Side-chain swaps in a minibinder for a BlaI/MecI/CopY family regulator

The target was a BlaI/MecI/CopY family transcriptional regulator from Eubacteriales.

Target sequence: MDLTKSELEIIEVLWNAKRPLTGTEIVQLSPKDKSWKDSSIHILINSLLKKNAIKESGFVKTGKSYGRTFTATDRCEEYYVEYLASIVKRTSLKKLFAALFDNSKMSEENIFELEELLKKYKGEIK

Starting binder: QSAIERIMRALARILKRSFQKQLEEEEEEEEEEEEEEEEDEDSKEDANELIDIMSRFFGADEFVKMIISVLKEVLELLKKKKKKKKQ

Predicted starting complex, target first:
């Protein structure tokens, strides 16, 4: 059973929060470039509950009523690791390094170190 | 915190195994591949997805540092295998 991109994005929000969150809080704390619409939050929560990727972890008072709070489960970590493993399997070293070298957000120092390491490797196999 | 750290360690092990396998195959076969089928936009999409995910968790520099560390470990393992093979 796999998690979708939208479901994984919600899990990331829950892990970063380090506390149980309501559906409203998940929407509020989600990044601007999320892959899912705010109106889908309840559908996504229900899907995650069904998959046992999140659980209800309590209630918080919201005005005169209560809202459910949610946390990620240990099962969720297994799902996420499987997702990352599938990406790694589809990615070659050549593609990964090309993408890293093209990424302008990474420091020149770290990119230089990576280049030097690869040059050293080629020298050792000759 | 602790969940993210566990996921990062799992990813490091996955990357280590993948790098080791790919580098061992290159070493044994001599690279004859002149085709660059991995250079189109679709073939790099998975790599960019991995970088994006890890940048959100730790930051781009921490992910690159993990890559460097894993690669160093793999290269040391390959060096040791060559040494044993000669004996």

All structures and binding effects described here were computed, and none were measured.

The first step made three swaps in the binder, Arg6→Tyr, Gln22→Asn and Glu49→Tyr, and predicted affinity was much lower. Each removed a polar link to the target: Arg6's salt bridge with Glu77, Gln22's hydrogen bond to the Leu93 backbone, and Glu49's hydrogen bond to Tyr83. The replacements only packed against the surface, which probably made a poor trade. The starting design remained the incumbent, the best so far and the base for further swaps.

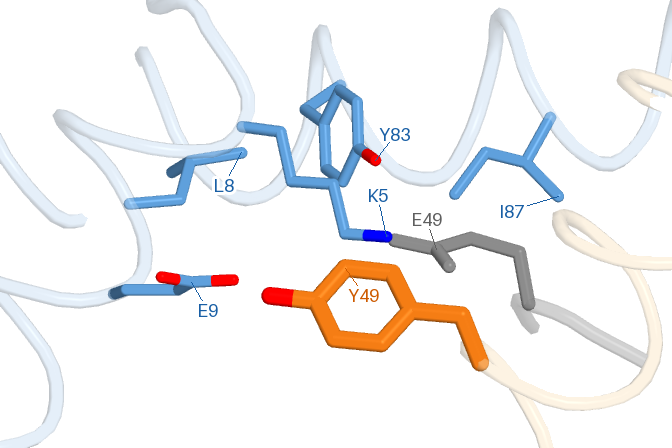
Glu49→Tyr near the target's Tyr83 and Ile87, with the old side chain gray, the new one orange and target residues blue. Dashes in these pictures mark polar contacts in a single prediction; the text counts only contacts that most of the models share.

Ile14→Tyr with Lys82→Met was expected to reduce affinity sharply. Ile14, on the binder's first helix, had rested on the target's Ala85 and Val88, while tyrosine met Val81 and Ala85. The large polar ring may have fitted this nonpolar patch badly, though Met82, now against the target's Ile125, could also have mattered.

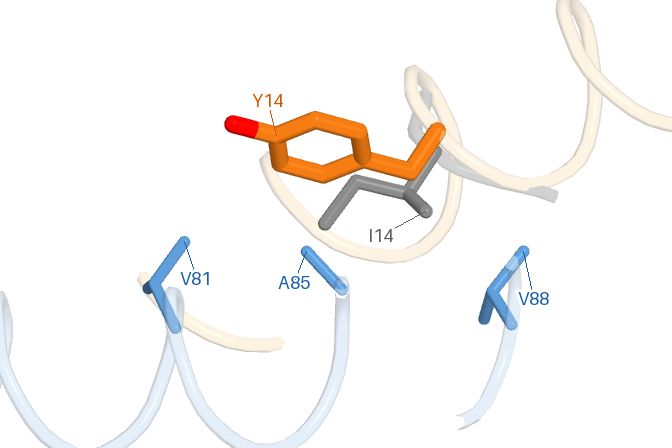
Ile14→Tyr beside the target's Val81, Ala85 and Val88.

With Ala3→Gly and Asp61→Thr, the binder was less likely to bind, by the model. Glycine gave up alanine's contact with the target's Trp15. On the third helix, threonine lost Asp61's hydrogen bonds to the target's Asn110 and Ser107 backbone. Either loss could account for the result.

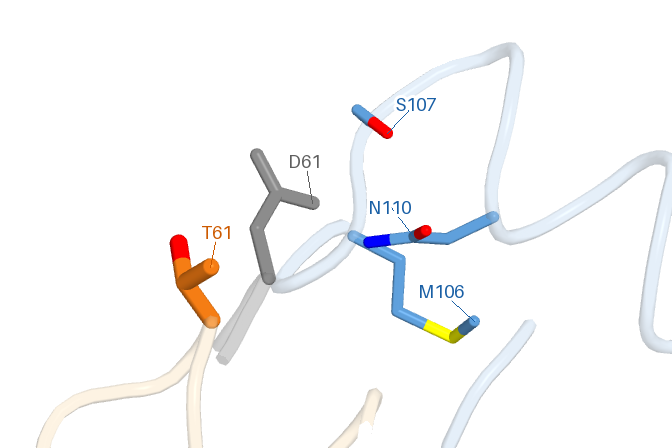
Asp61→Thr with the target's Met106, Ser107 and Asn110.

Gln22→Leu and Arg56→Lys gave what was expected to be a far weaker binder. Lysine preserved the salt bridge with the target's Glu12. Leucine still touched the target's Leu93, but it left Ser92 and had no polar group to bond with the backbone, making it the more obvious suspect.

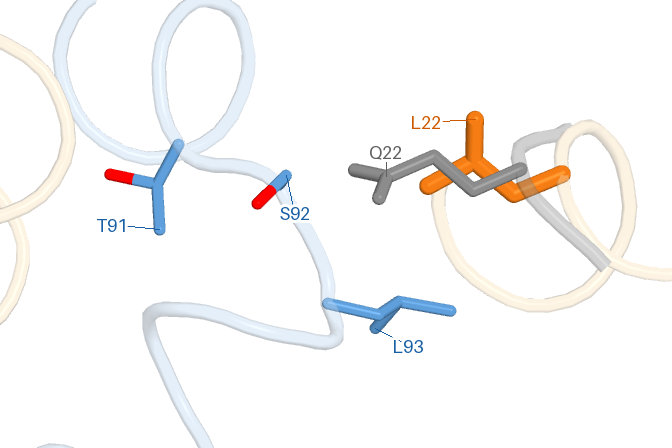
Gln22→Leu next to the target's Thr91, Ser92 and Leu93.

Lys44→Met plus Ala47→Phe, both on the second helix, was predicted to be very harmful. Methionine gave up a salt bridge with the target's Asp102. Phenylalanine spread from the target's Leu96 onto Thr91, Ala99 and Leu100, while the binder's Ile51 lost Leu96. The ring may have crowded its neighbours out of place.

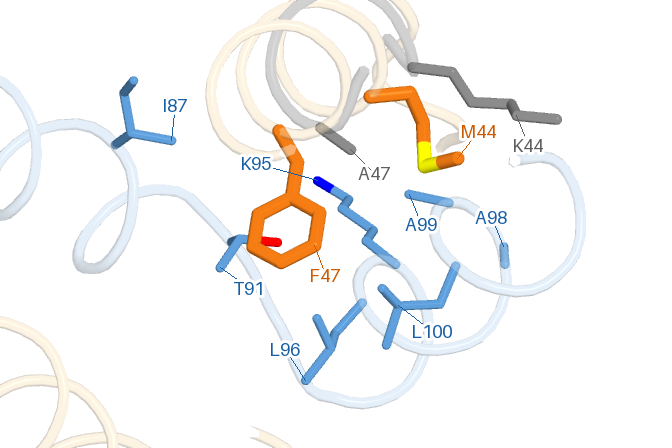
Ala47→Phe and Lys44→Met among the target's Thr91, Lys95, Leu96, Ala99 and Leu100.

Predicted affinity was lower after Ala3→Ser, Leu23→Asn and Glu49→Lys. Serine added a hydrogen bond to the target's Glu77, but Asn23 traded leucine's nonpolar contact with the target's Leu93 for one with Tyr121. Lys49 lost the bond to the target's Tyr83 and put a positive charge near Arg90, where repulsion was plausible.

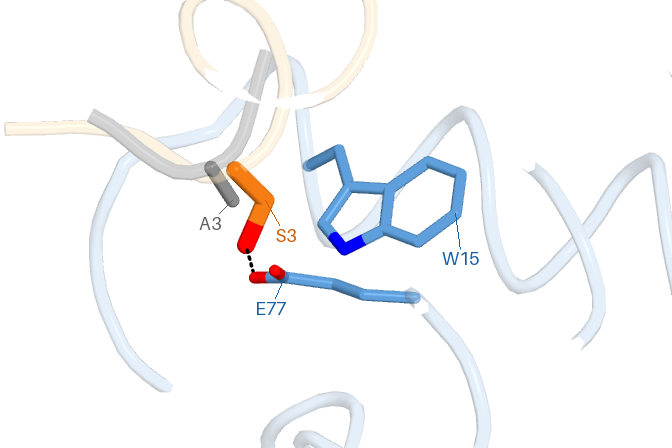
Ala3→Ser by the target's Trp15 and Glu77.

Ala3→Ile together with Ile14→Ala was expected to reduce affinity. Ile3 reached the target's Glu77 as well as Trp15, but the binder's Ile4 lost Trp15. Ala14 left the target's Ala85 and only grazed Val88, perhaps too small to cover that patch.

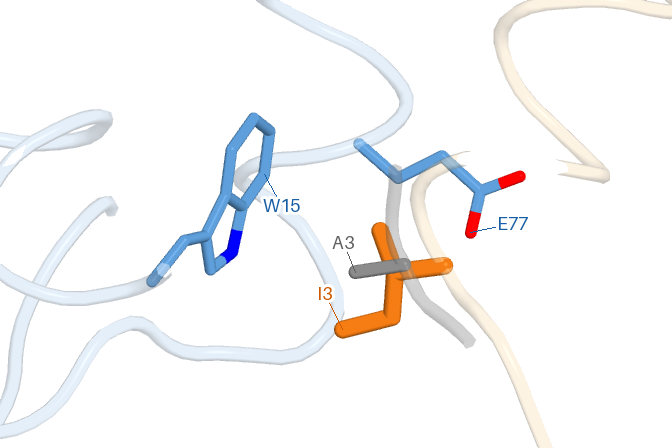
Ala3→Ile against the target's Trp15 and Glu77.

Gln22→His, Ile51→Val and Asp61→Asn left predicted affinity about the same, so the incumbent stayed. Val51 held the target's Ala99 and Leu100, exchanging Leu96 for Asn103. Asn61, unlike threonine, kept the bond to the target's Ser107 backbone. His22 lost its backbone bond to the target's Leu93, so that bond was apparently not indispensable.

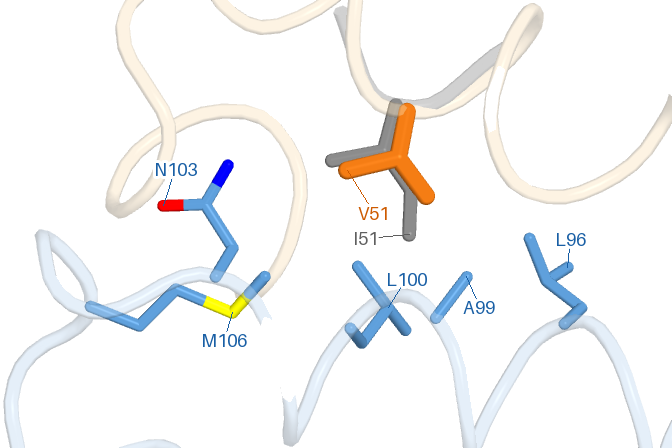
Ile51→Val near the target's Leu96, Ala99, Leu100 and Asn103.

Gln1→Ser and Ile7→Val were predicted to be harmless, though no improvement. Neither residue at position 1 held steady contact with the target. Val7 stayed on the target's Trp15 and Glu77 and exchanged Tyr80 for Val81, suggesting that a smaller branched side chain could serve here.

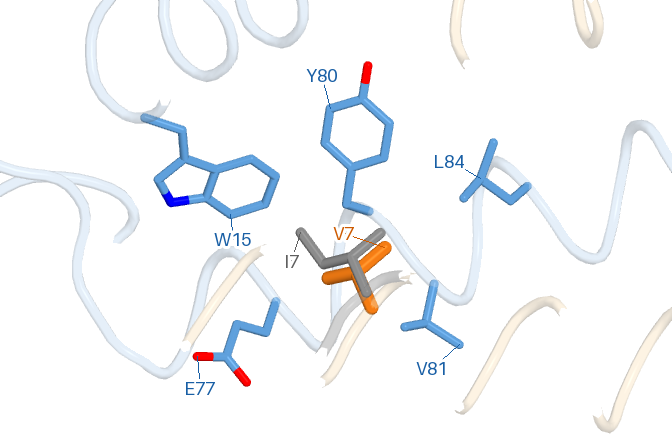
Ile7→Val with the target's Trp15, Glu77, Tyr80 and Val81.

Ala3→Met paired with Gln22→His was expected to make a weaker binder. His22 again lacked the bond to the target's Leu93. Met3 lay across the target's Trp15 and Glu77, and the binder's Ile4 lost Trp15, as it had with Ile3. Since histidine had been tolerated in other company, bulk at position 3 was a possible cause.

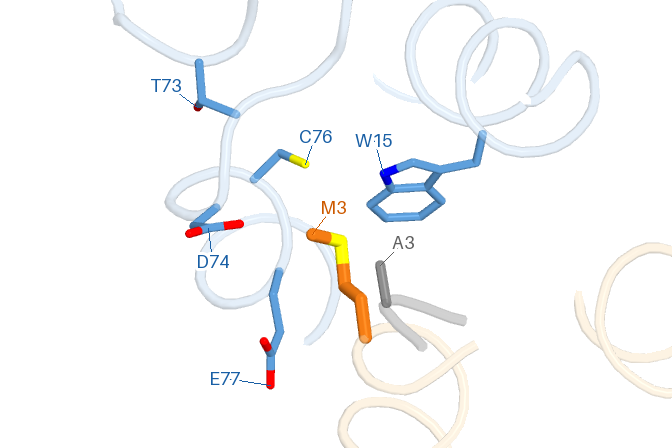
Ala3→Met alongside the target's Trp15 and Glu77.

Asp46→Ala, Ile51→Val and Ala60→Ile were expected to enhance affinity, and this design became the incumbent. Ala46 still packed on the target's Arg90, whose salt bridge passed from Asp46 to the binder's Asp42, and the binder's Ser43 gained hydrogen bonds to the target's Thr91. Val51 kept the target's Ala99 and Leu100, while position 60 moved from Met106 to Lys105. The smaller side chains may have let the second helix settle differently, but no swap could be credited alone.

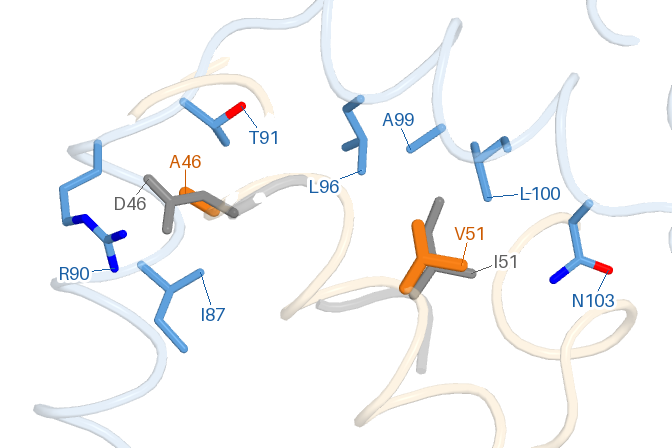
Ile51→Val and Asp46→Ala with the target's Arg90, Thr91, Ala99 and Leu100.

On that new base, Ala3→Pro and Lys44→Glu made little difference to predicted affinity and were not kept. Proline, compact and often tolerated at the start of a helix, stayed on the target's Trp15. Lys44 had already lost its salt bridge and, like its replacement, only brushed the target's Lys95, which may explain why reversing the charge mattered so little.

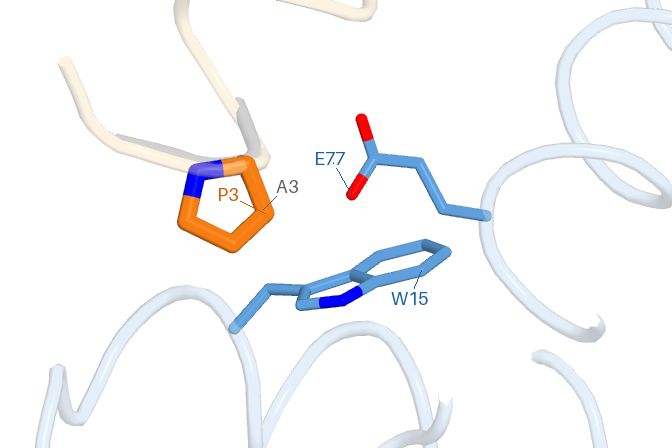
Ala3→Pro near the target's Trp15 and Glu77.

Ile14→Lys and Asp42→Tyr made binding less likely, by the model. Lys14 brought a charge to a nonpolar patch, retaining the target's Ala85 but not Val88. Tyr42 could lean on the target's Arg90 but could not replace aspartate's salt bridge. Both changes plausibly contributed.

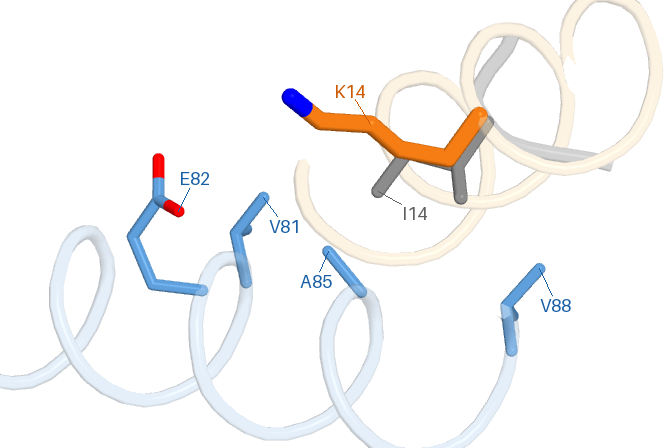
Ile14→Lys facing the target's Val81, Ala85 and Val88.

Predicted affinity was higher with Ser43→Ala and Asp52→Glu, and both were carried into a new incumbent. Ala43 lost serine's side-chain bond to the target's Thr91 but kept the backbone one. Glu52 barely reached the target's Lys5, and the binder's Phe57 gained a backbone bond to the target's Asn16. These contacts did not clearly explain the gain, although both new residues generally favor helices more than the old ones.

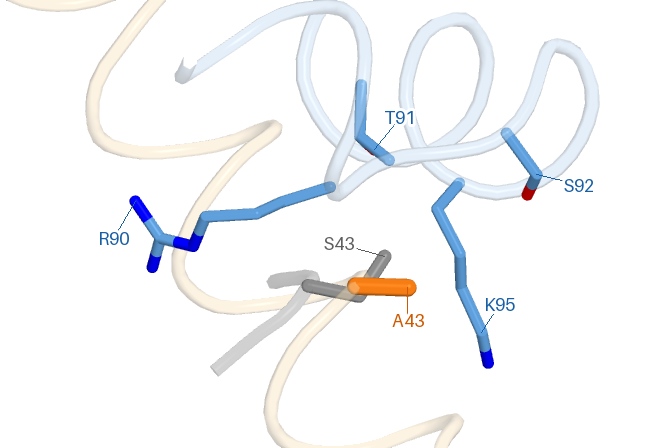
Ser43→Ala beside the target's Arg90, Thr91 and Ser92.

Gln22→Met with Leu50→Arg was predicted to be severely harmful, and the model could not place the binder with confidence. In the incumbent, Gln22 had bonded to the target's backbone at Thr91 and Leu93, and Leu50 had sat loosely among the target's Leu84, Ile87, Val88 and Leu96. A charge in that greasy setting was probably costly, but there were no reliable new contacts to check.

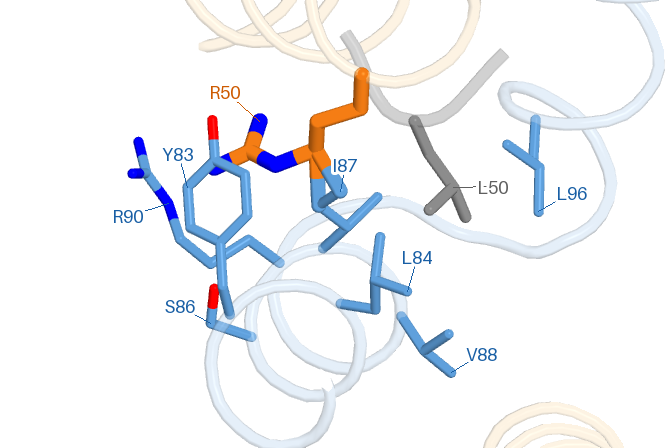
Leu50→Arg amid the target's Leu84, Ile87, Val88 and Leu96.

After Glu27→Val and Phe57→Tyr, the design was expected to be a weaker binder. Position 27 hardly touched the target's Ile125 either way. Phe57 had packed on the target's Glu12, Trp15 and Tyr80 and bonded to Asn16, whereas tyrosine kept only Glu12. Its extra hydroxyl may not have fitted this aromatic site.

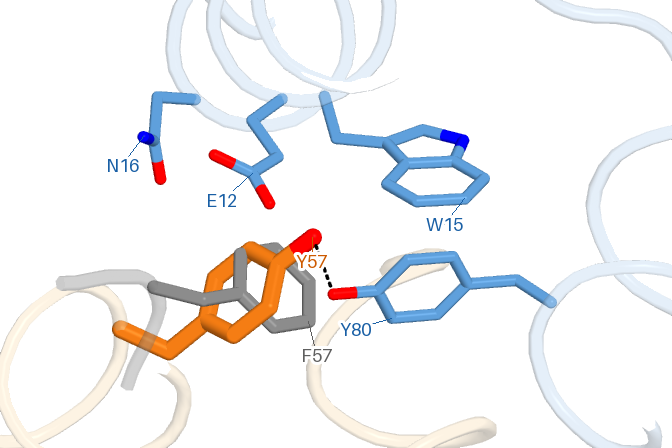
Phe57→Tyr with the target's Glu12, Trp15, Asn16 and Tyr80.

Ile14→Leu, Ile53→Val and Ile67→Val left predicted affinity essentially level, and the incumbent stood. Val53 stayed on the target's Tyr83, while Val67 slipped off Leu96 and loosened on Leu100. Leu14 kept the target's Ala85 but lost Val88, suggesting that a mid-sized nonpolar side chain mattered more there than that particular contact.

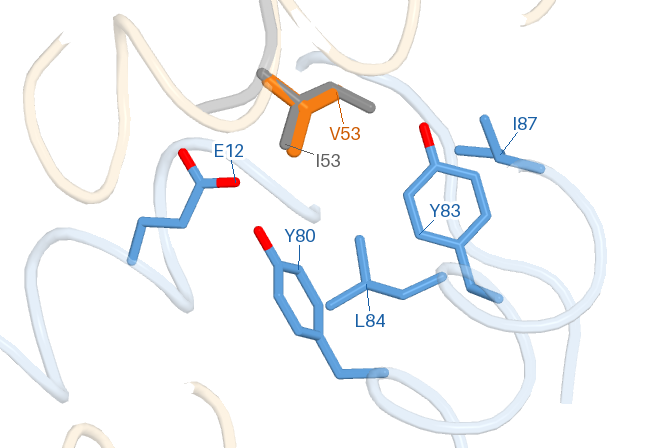
Ile53→Val near the target's Tyr80, Tyr83 and Leu84.

The best design overall carried Ser43→Ala, Asp46→Ala, Ile51→Val, Asp52→Glu and Ala60→Ile. It was expected to be a much stronger binder than the start, and its modelled interface was confident.

Final binder: QSAIERIMRALARILKRSFQKQLEEEEEEEEEEEEEEEEDEDAKEAANELVEIMSRFFGIDEFVKMIISVLKEVLELLKKKKKKKKQ

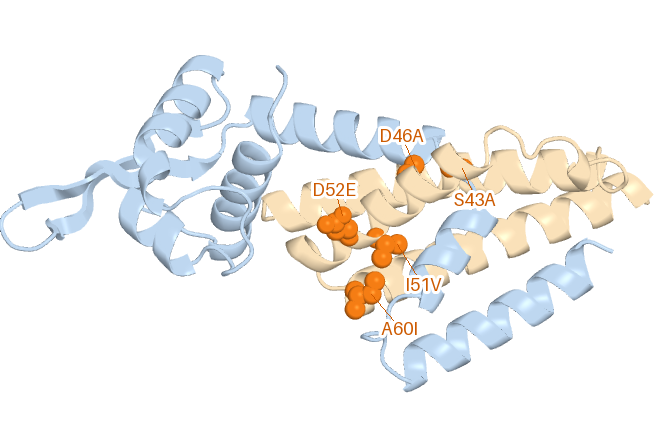
The final complex, with the target pale blue, the binder pale orange and the side chains that differ from the start as orange spheres.

The predictions favor nonpolar side chains of the right size across this target. On the binder, that means a compact residue at 3 and a branched one at 7 against the target's Trp15, isoleucine or leucine at 14 over Ala85, and phenylalanine at 57 by Trp15 and Tyr80. The binder's Phe19, Leu23, Val51 and Ile67 cover the target's Leu93, Leu96 and Leu100, while small residues appear to suit binder positions 43, 46 and 47.

Among polar contacts, the predictions favor the binder's Arg6 opposite Glu77, acidic residues at 42 and 49 beside Arg90, glutamine at 22 for the backbone around Leu93, and aspartate or asparagine at 61 for Ser107. They lean against bulk at binder positions 3 and 47, tyrosine at 14 or 57, and positive charge at 14, 49 or 50. Because every step combined swaps, each of these preferences remains an inference.